The target is a DUF4174 domain-containing protein from Flavobacteriaceae.

Target sequence: MRQRLLLIIVFLLMNSMLQAQDLKDFRWKNRILLIMEPEGDLTKGKDQIELFSVYEQEMTERDLIIFVYDGKTMRDKTMKKLSSNVQNIPYKNFQGLILIGKDGGVKFKEGFTIDPMLIFEIIDSMPMRQSEIKNTP

Starting minibinder: SPPPPLSEGEKAALFKKFLAELDVLFDRLDKAEAEGNKAEEEALVAESLRKTYILIAQANPGQ

This is the structural model for those sequences.
Amino acid sequence: MRQRLLLIIVFLLMNSMLQAQDLKDFRWKNRILLIMEPEGDLTKGKDQIELFSVYEQEMTERDLIIFVYDGKTMRDKTMKKLSSNVQNIPYKNFQGLILIGKDGGVKFKEGFTIDPMLIFEIIDSMPMRQSEIKNTP
Amino acid sequence: SPPPPLSEGEKAALFKKFLAELDVLFDRLDKAEAEGNKAEEEALVAESLRKTYILIAQANPGQ
């Protein structure tokens, strides 16, 4: 157990430098939670969205928005198709959640199902988020 | 505008604290594994990964 967990942790530390591209309209405006279910019927994705549905204030306070990818189309949390072509989907075969920071970097990547409070805790640990809180009236 | 990056000393202190905490969690994981406590094993793996993501978030200058 210890050896495998250590290898996973080292892998995460090394992969923290990866970037999401072609979401530039949200750069420095929003954090993005990508819900990825490219070979599914979005059952797990919709369950994950439902878990976040009771945290609208927490998401708004953190500038956090949800996009959903089904393997063909990027949609908002209401399943409305996005108008822009999104061609550089990070980890396009992945099934789970990807958190993208305001800097375009991948901050979290794990399979379903994730407690929304963990996502908020990770965001709240970011220096930019701490600066946002300090500067809020 | 994004906050200034952490100094090399600040990053080193975060990493040193992370390693100390991880060492404690790995000792508890070894005990849980020896006792056959699967629920505790899963909780300790999750806690170790949580601390890893928090370290990554703390160390990055712009997010």
């Amino acid at each position: 157990m210890r050896q495998r967990l250590l290898l996973i942790i080292v892998f995460l530390l090394m992969n923290s430098m990866l970037q999401a591209q072609d979401l530039k309209d949200f750069r420095w405006k929003n954090r993005i939670l990508l819900i990825m279910e490219p070979e599914g019927d979005l059952t797990k994705g919709k369950d994950q969205i439902e878990l976040f549905s009771v945290y609208e204030q927490e998401m708004t306070e953190r500038d956090l928005i949800i996009f959903v990818y089904d393997g063909k189309t990027m949609r908002d949390k209401t399943m409305k198709k996005l108008s822009s072509n999104v061609q550089n989907i990070p980890y396009k075969n992945f099934q789970g959640l990807i958190l993208i920071g305001k800097d375009g970097g991948v901050k979290f990547k794990e399979g379903f199902t994730i407690d929304p409070m963990l996502i908020f805790e990770i965001i709240d640990s970011m220096p930019m988020r701490q600066s946002e809180i300090k500067n809020t009236p | 505008s994004p906050p200034p990056p952490l100094s090399e000393g600040e990053k080193a202190a975060l990493f040193k604290k992370f390693l100390a905490e991880l060492d404690v969690l790995f000792d508890r994981l070894d005990k849980a594994e020896a006792e056959g406590n699967k629920a505790e094993e899963e909780a300790l793996v999750a806690e170790s990964l949580r601390k890893t993501y928090i370290l990554i978030a703390q160390a990055n200058p712009g997010q």

Structures and binding effects alike are computed, not measured, and may be mistaken.

Problem: Comment on whether the binder changes D30→Q + A57→I favor or disfavor binding.

Solution: They are predicted to disfavor it. Glutamine cannot keep D30's salt bridge to target R2, and isoleucine may crowd the spot where A57 meets target I122 and S125. The new pose is uncertain, and either change could be responsible.

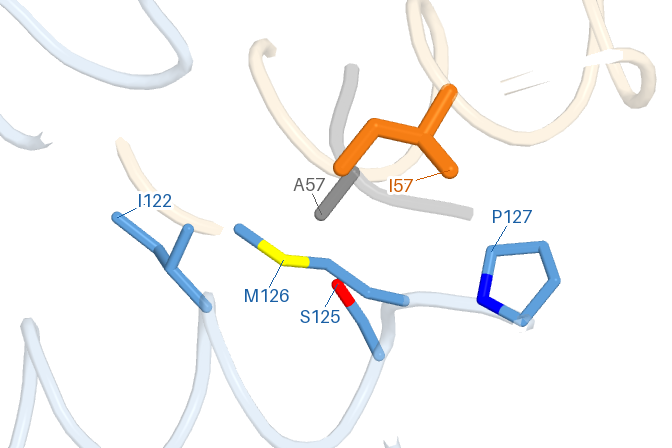
A57→I near target I122 and S125, with the old side chain gray, the new orange and target residues blue. Here and below, any dashes link polar atoms that lie close in one sampled model; the text follows the consensus of the predictions, so the two can differ.

Problem: If we introduce R50→M + I54→L, should we expect improvement?

Solution: No, expect a decline. On the binder's second helix, R50 and I54 both touch target E121, R50 through a salt bridge. No reliable pose emerges, but methionine's lack of charge is a plausible cause.

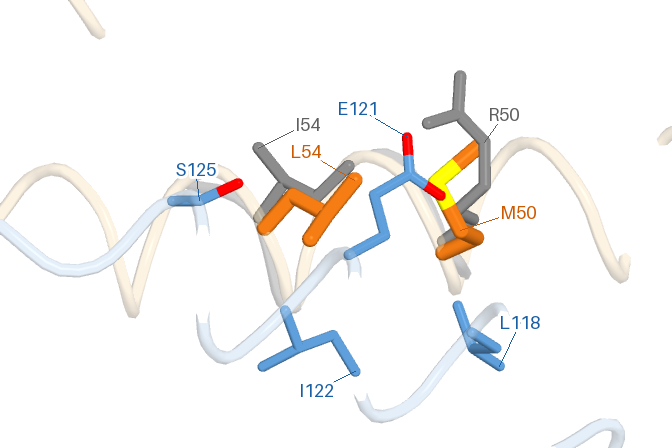
R50→M + I54→L, overlaid on the earlier pose, near target L118 and E121.

Problem: Is N60→T + Q63→E bad news for binding?

Solution: No, the predicted news is neutral. In the binder's tail, T60 rests against target K107, which N60 only grazed. E63 forms a salt bridge with target R31 but gives up Q63's contact with target P127. The starting design remains the current lead.

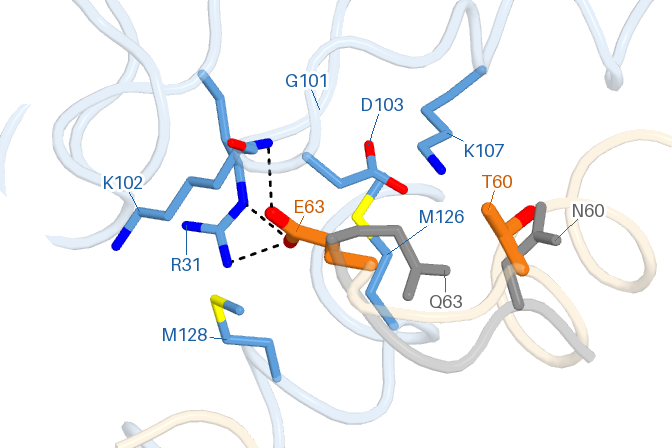
N60→T + Q63→E near target R31, K102 and K107.

Problem: Comment on how P3→L + L49→I + R50→L affects binding.

Solution: It disfavors binding in the model. P3 lies against target P127 and M128, and L49 against target L5. Their replacements stay nonpolar, whereas leucine at 50 forfeits the salt bridge to target E121. That loss is a suspect, though the pose is unresolved.

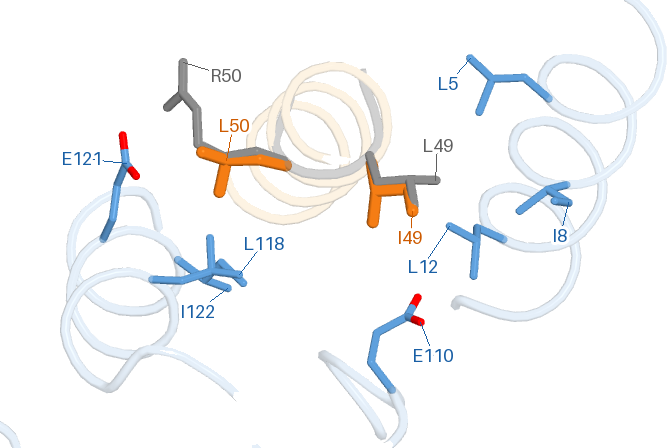
L49→I + R50→L, overlaid on the earlier pose, near target L5 and E121.

Problem: Should we expect P3→F + I54→R to improve the binder?

Solution: No, a decline is predicted. Arginine could in principle pair with target E121, which I54 touches, and phenylalanine could cover target P127 and M128. Without a dependable pose, the contacts cannot explain the result.

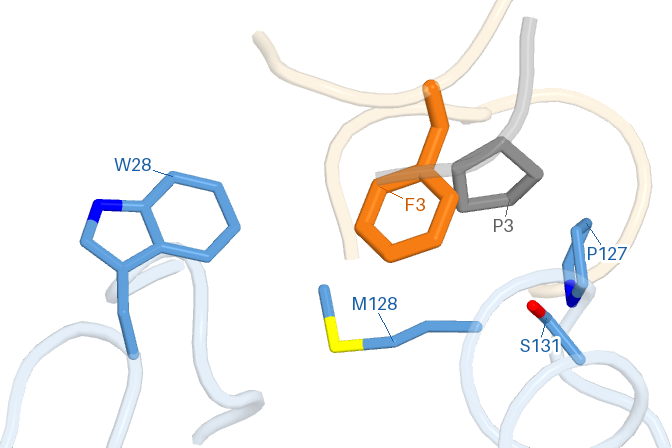
P3→F near target P127 and M128.

Problem: Does D27→Y + G62→A spell trouble?

Solution: No, the prediction hardly moves. Tyrosine removes D27's salt bridge to target R2, while G62 only brushes target D103 and K107. That bridge may be dispensable here, though the new pose is uncertain.

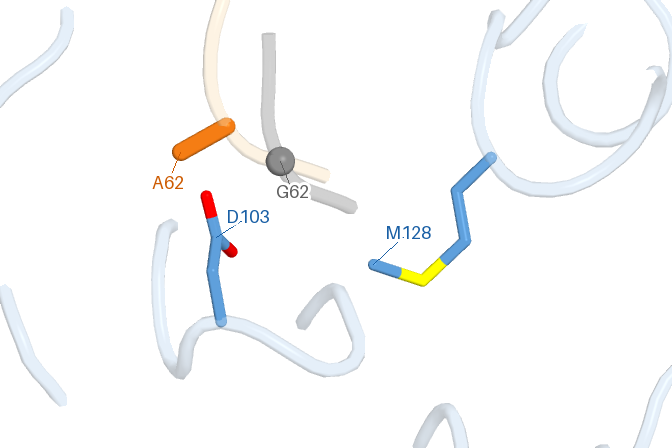
G62→A near target D103 and M128.

Problem: Comment on whether R50→K + A57→L favors binding.

Solution: It is computed to disfavor binding, with no clear pose. Lysine keeps the positive charge facing target E121, so perhaps arginine's shape matters, or leucine is too bulky against target I122 and S125.

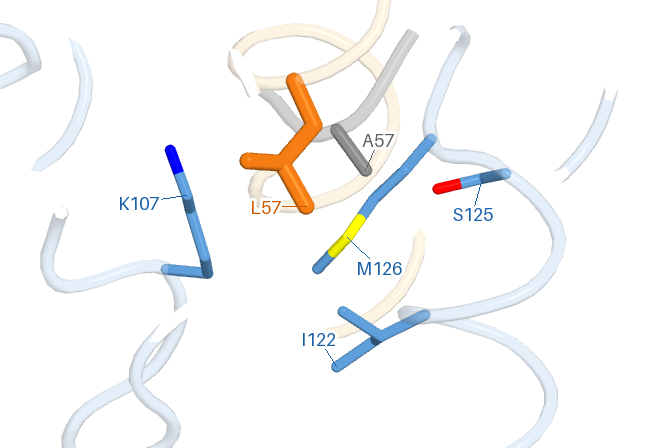
A57→L near target I122 and S125.

Problem: With E33→I + Y53→L, should we expect a better binder?

Solution: No, expect a worse one. E33 scarcely reaches target M1, but Y53 nestles among target L12, K107, F108 and I122 and hydrogen-bonds to target E110 and the K109 backbone. Leucine has neither ring nor hydroxyl, the likelier explanation, although its placement is uncertain.

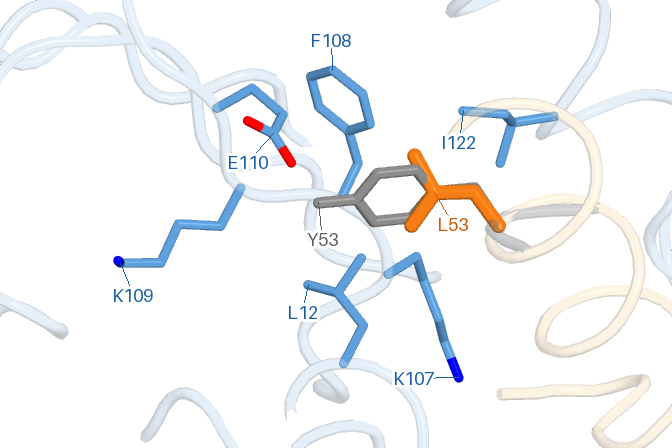
Y53→L, overlaid on the earlier pose, near target L12, F108 and E110.

Problem: Is L19→R + L49→M + I56→V bad news?

Solution: No, good news: predicted binding rises, and this becomes the current lead. Position 49 shifts from target L5 to E110, while the smaller V56 keeps target L12 but releases L13 and S16. Position 19 makes no lasting contact either way. On the first helix, D23 gains a salt bridge to target R2 and F26 leaves target L6 and I9. The helices may sit more favorably, but no single change can be credited.

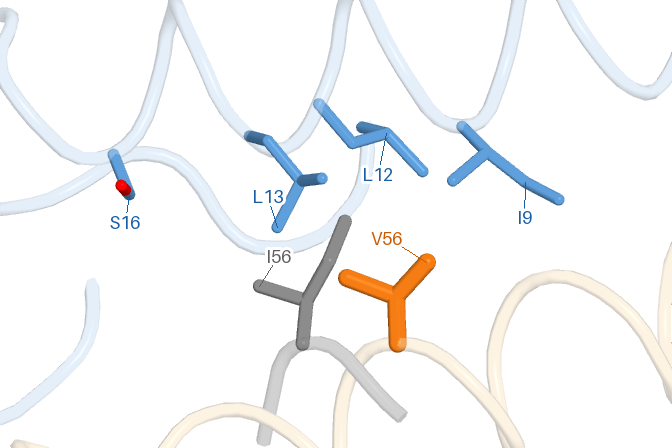
I56→V near target L12, L13 and S16.

Problem: Comment on the effect of R50→L + Q63→D.

Solution: It strongly disfavors modelled binding and leaves no trustworthy pose. Leucine again removes the charge paired with target E121, while aspartate replaces a glutamine resting on target K107 and M126.

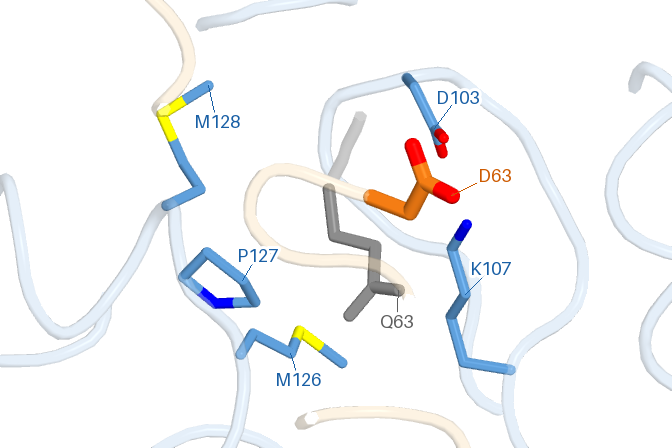
Q63→D, overlaid on the earlier pose, near target K107 and M126.

Problem: If we introduce D23→S + I54→F, should the binder improve?

Solution: No, expect a steep decline. Serine cannot keep D23's salt bridge to target R2, and phenylalanine may fit poorly against target E121. The pose is too uncertain to tell which matters.

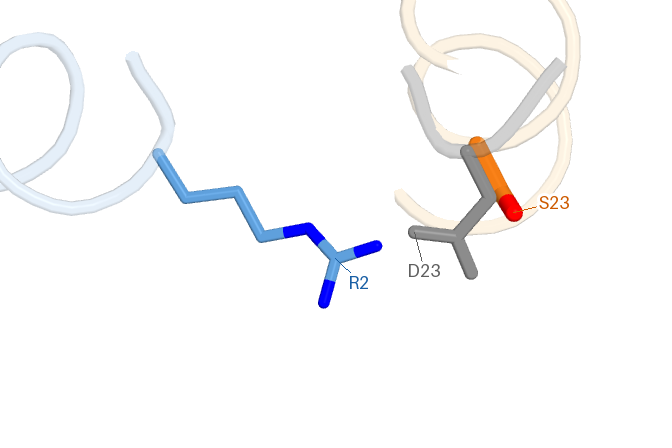
D23→S, overlaid on the earlier pose, near target R2.

Problem: Will binding suffer with F26→E + Q63→D?

Solution: No, it is predicted to rise, and both changes enter the current lead. E26 loses target M1 but still touches target R2 and L5, bringing negative charge near the arginine. D63 forms a salt bridge with target R31 and hydrogen bonds to the backbone of target K102 and D103, despite sitting near the like-charged target E132.

In hindsight, R50→L probably drove the earlier fall with Q63→D. D23's salt bridge also disappears here, casting suspicion on I54→F in the previous design.

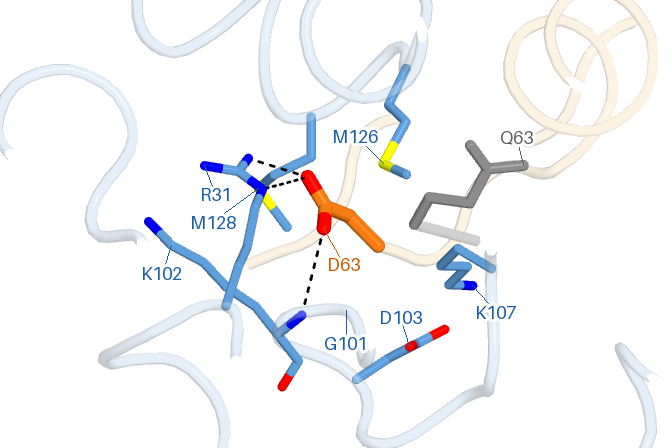
Q63→D near target R31, K102 and D103.

Problem: Comment on whether D27→K + R50→Q helps or hinders binding.

Solution: It is predicted to hinder binding greatly. K27 loses the salt bridge to target R2, and Q50 keeps target L118 but loses E121. Since D27→Y was tolerated, R50 looks the costlier loss, though lysine might also repel target R2.

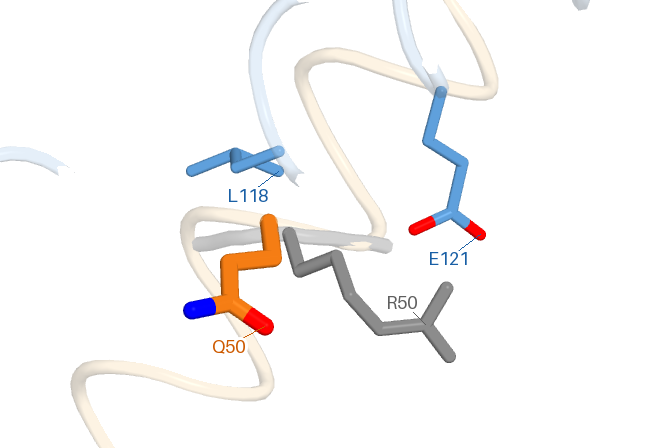
R50→Q near target L118 and E121.

Problem: Should we expect a gain from I54→K + D63→I?

Solution: No, expect a large loss, with no settled pose. Isoleucine cannot reproduce D63's salt bridge to target R31. Lysine, like arginine before it, brings no evident benefit beside target E121.

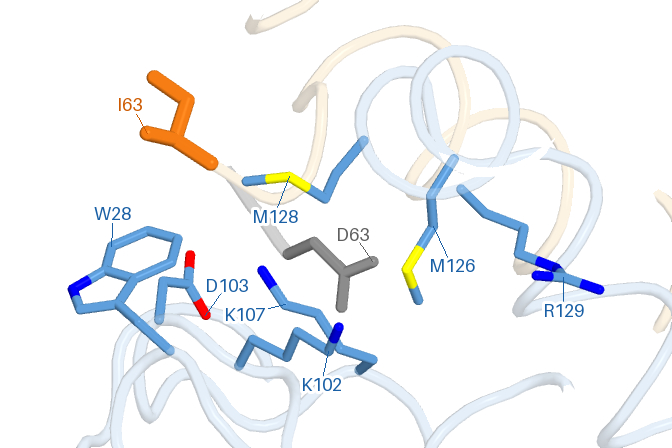
D63→I, overlaid on the earlier pose, near target K102, D103 and M126.

Problem: Is P3→I + M49→R a setback?

Solution: No, computed binding improves, and this becomes the current lead. I3 keeps proline's contacts with target P127 and M128. Where M49 simply touched target E110, R49 forms a salt bridge to it and lies along target I8 and L12. Arginine's long stem and charged tip plausibly suit this mixed surface, though its effect is not isolated.

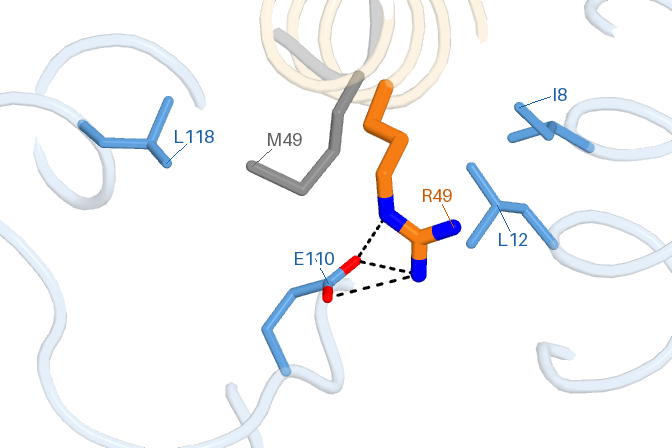
M49→R near target I8, L12 and E110.

Problem: Comment on whether S48→Q + L55→Y favors or disfavors binding.

Solution: It favors predicted binding, and both changes are kept. Q48 touches target L5 as serine did, and position 55 stays clear of the target. Elsewhere, L22 gains target M1 and L5, and L29 gains target R2. The changed residues' own contacts do not explain the improvement.

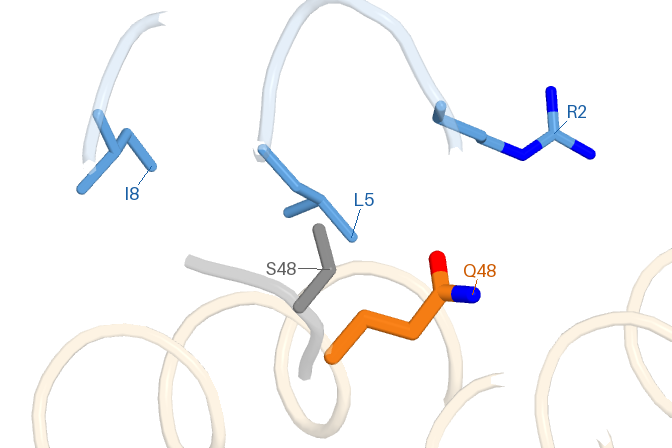
S48→Q near target R2, L5 and I8.

This last design is the best overall, predicted to bind far better than the start: SPIPPLSEGEKAALFKKFRAELDVLEDRLDKAEAEGNKAEEEALVAEQRRKTYIYVAQANPGD

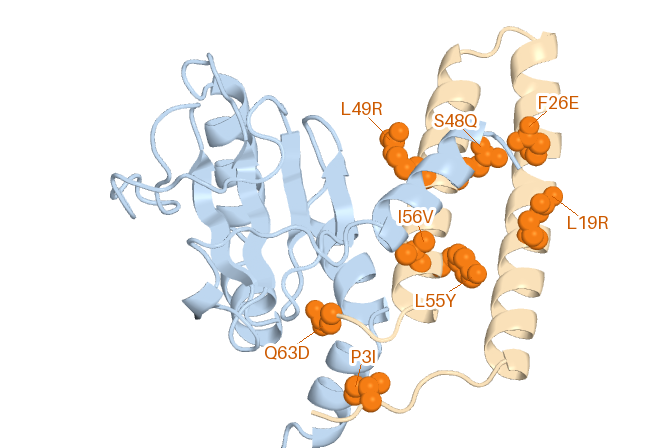
The final complex, target pale blue and binder pale orange, with side chains that differ from the start as orange spheres.

The predictions favor a second helix that keeps Y53 for ring packing and hydrogen bonds around target F108 to E110, and R50 for its salt bridge to target E121. They also favor arginine at 49 beside target I8 and E110, isoleucine at 54, and a small alanine at 57. Nonpolar F18, L22 and V56 cover the target's N-terminal helix, while acidic E26, D30 and E33 pair with target R2. At the binder's ends, I3 rests on target P127 and M128, and an acidic D63 meets target R31.

The models argue against replacing R50, Y53 or I54, enlarging A57, or making position 63 hydrophobic. Every such design fares worse, though each carries other changes that may share the blame.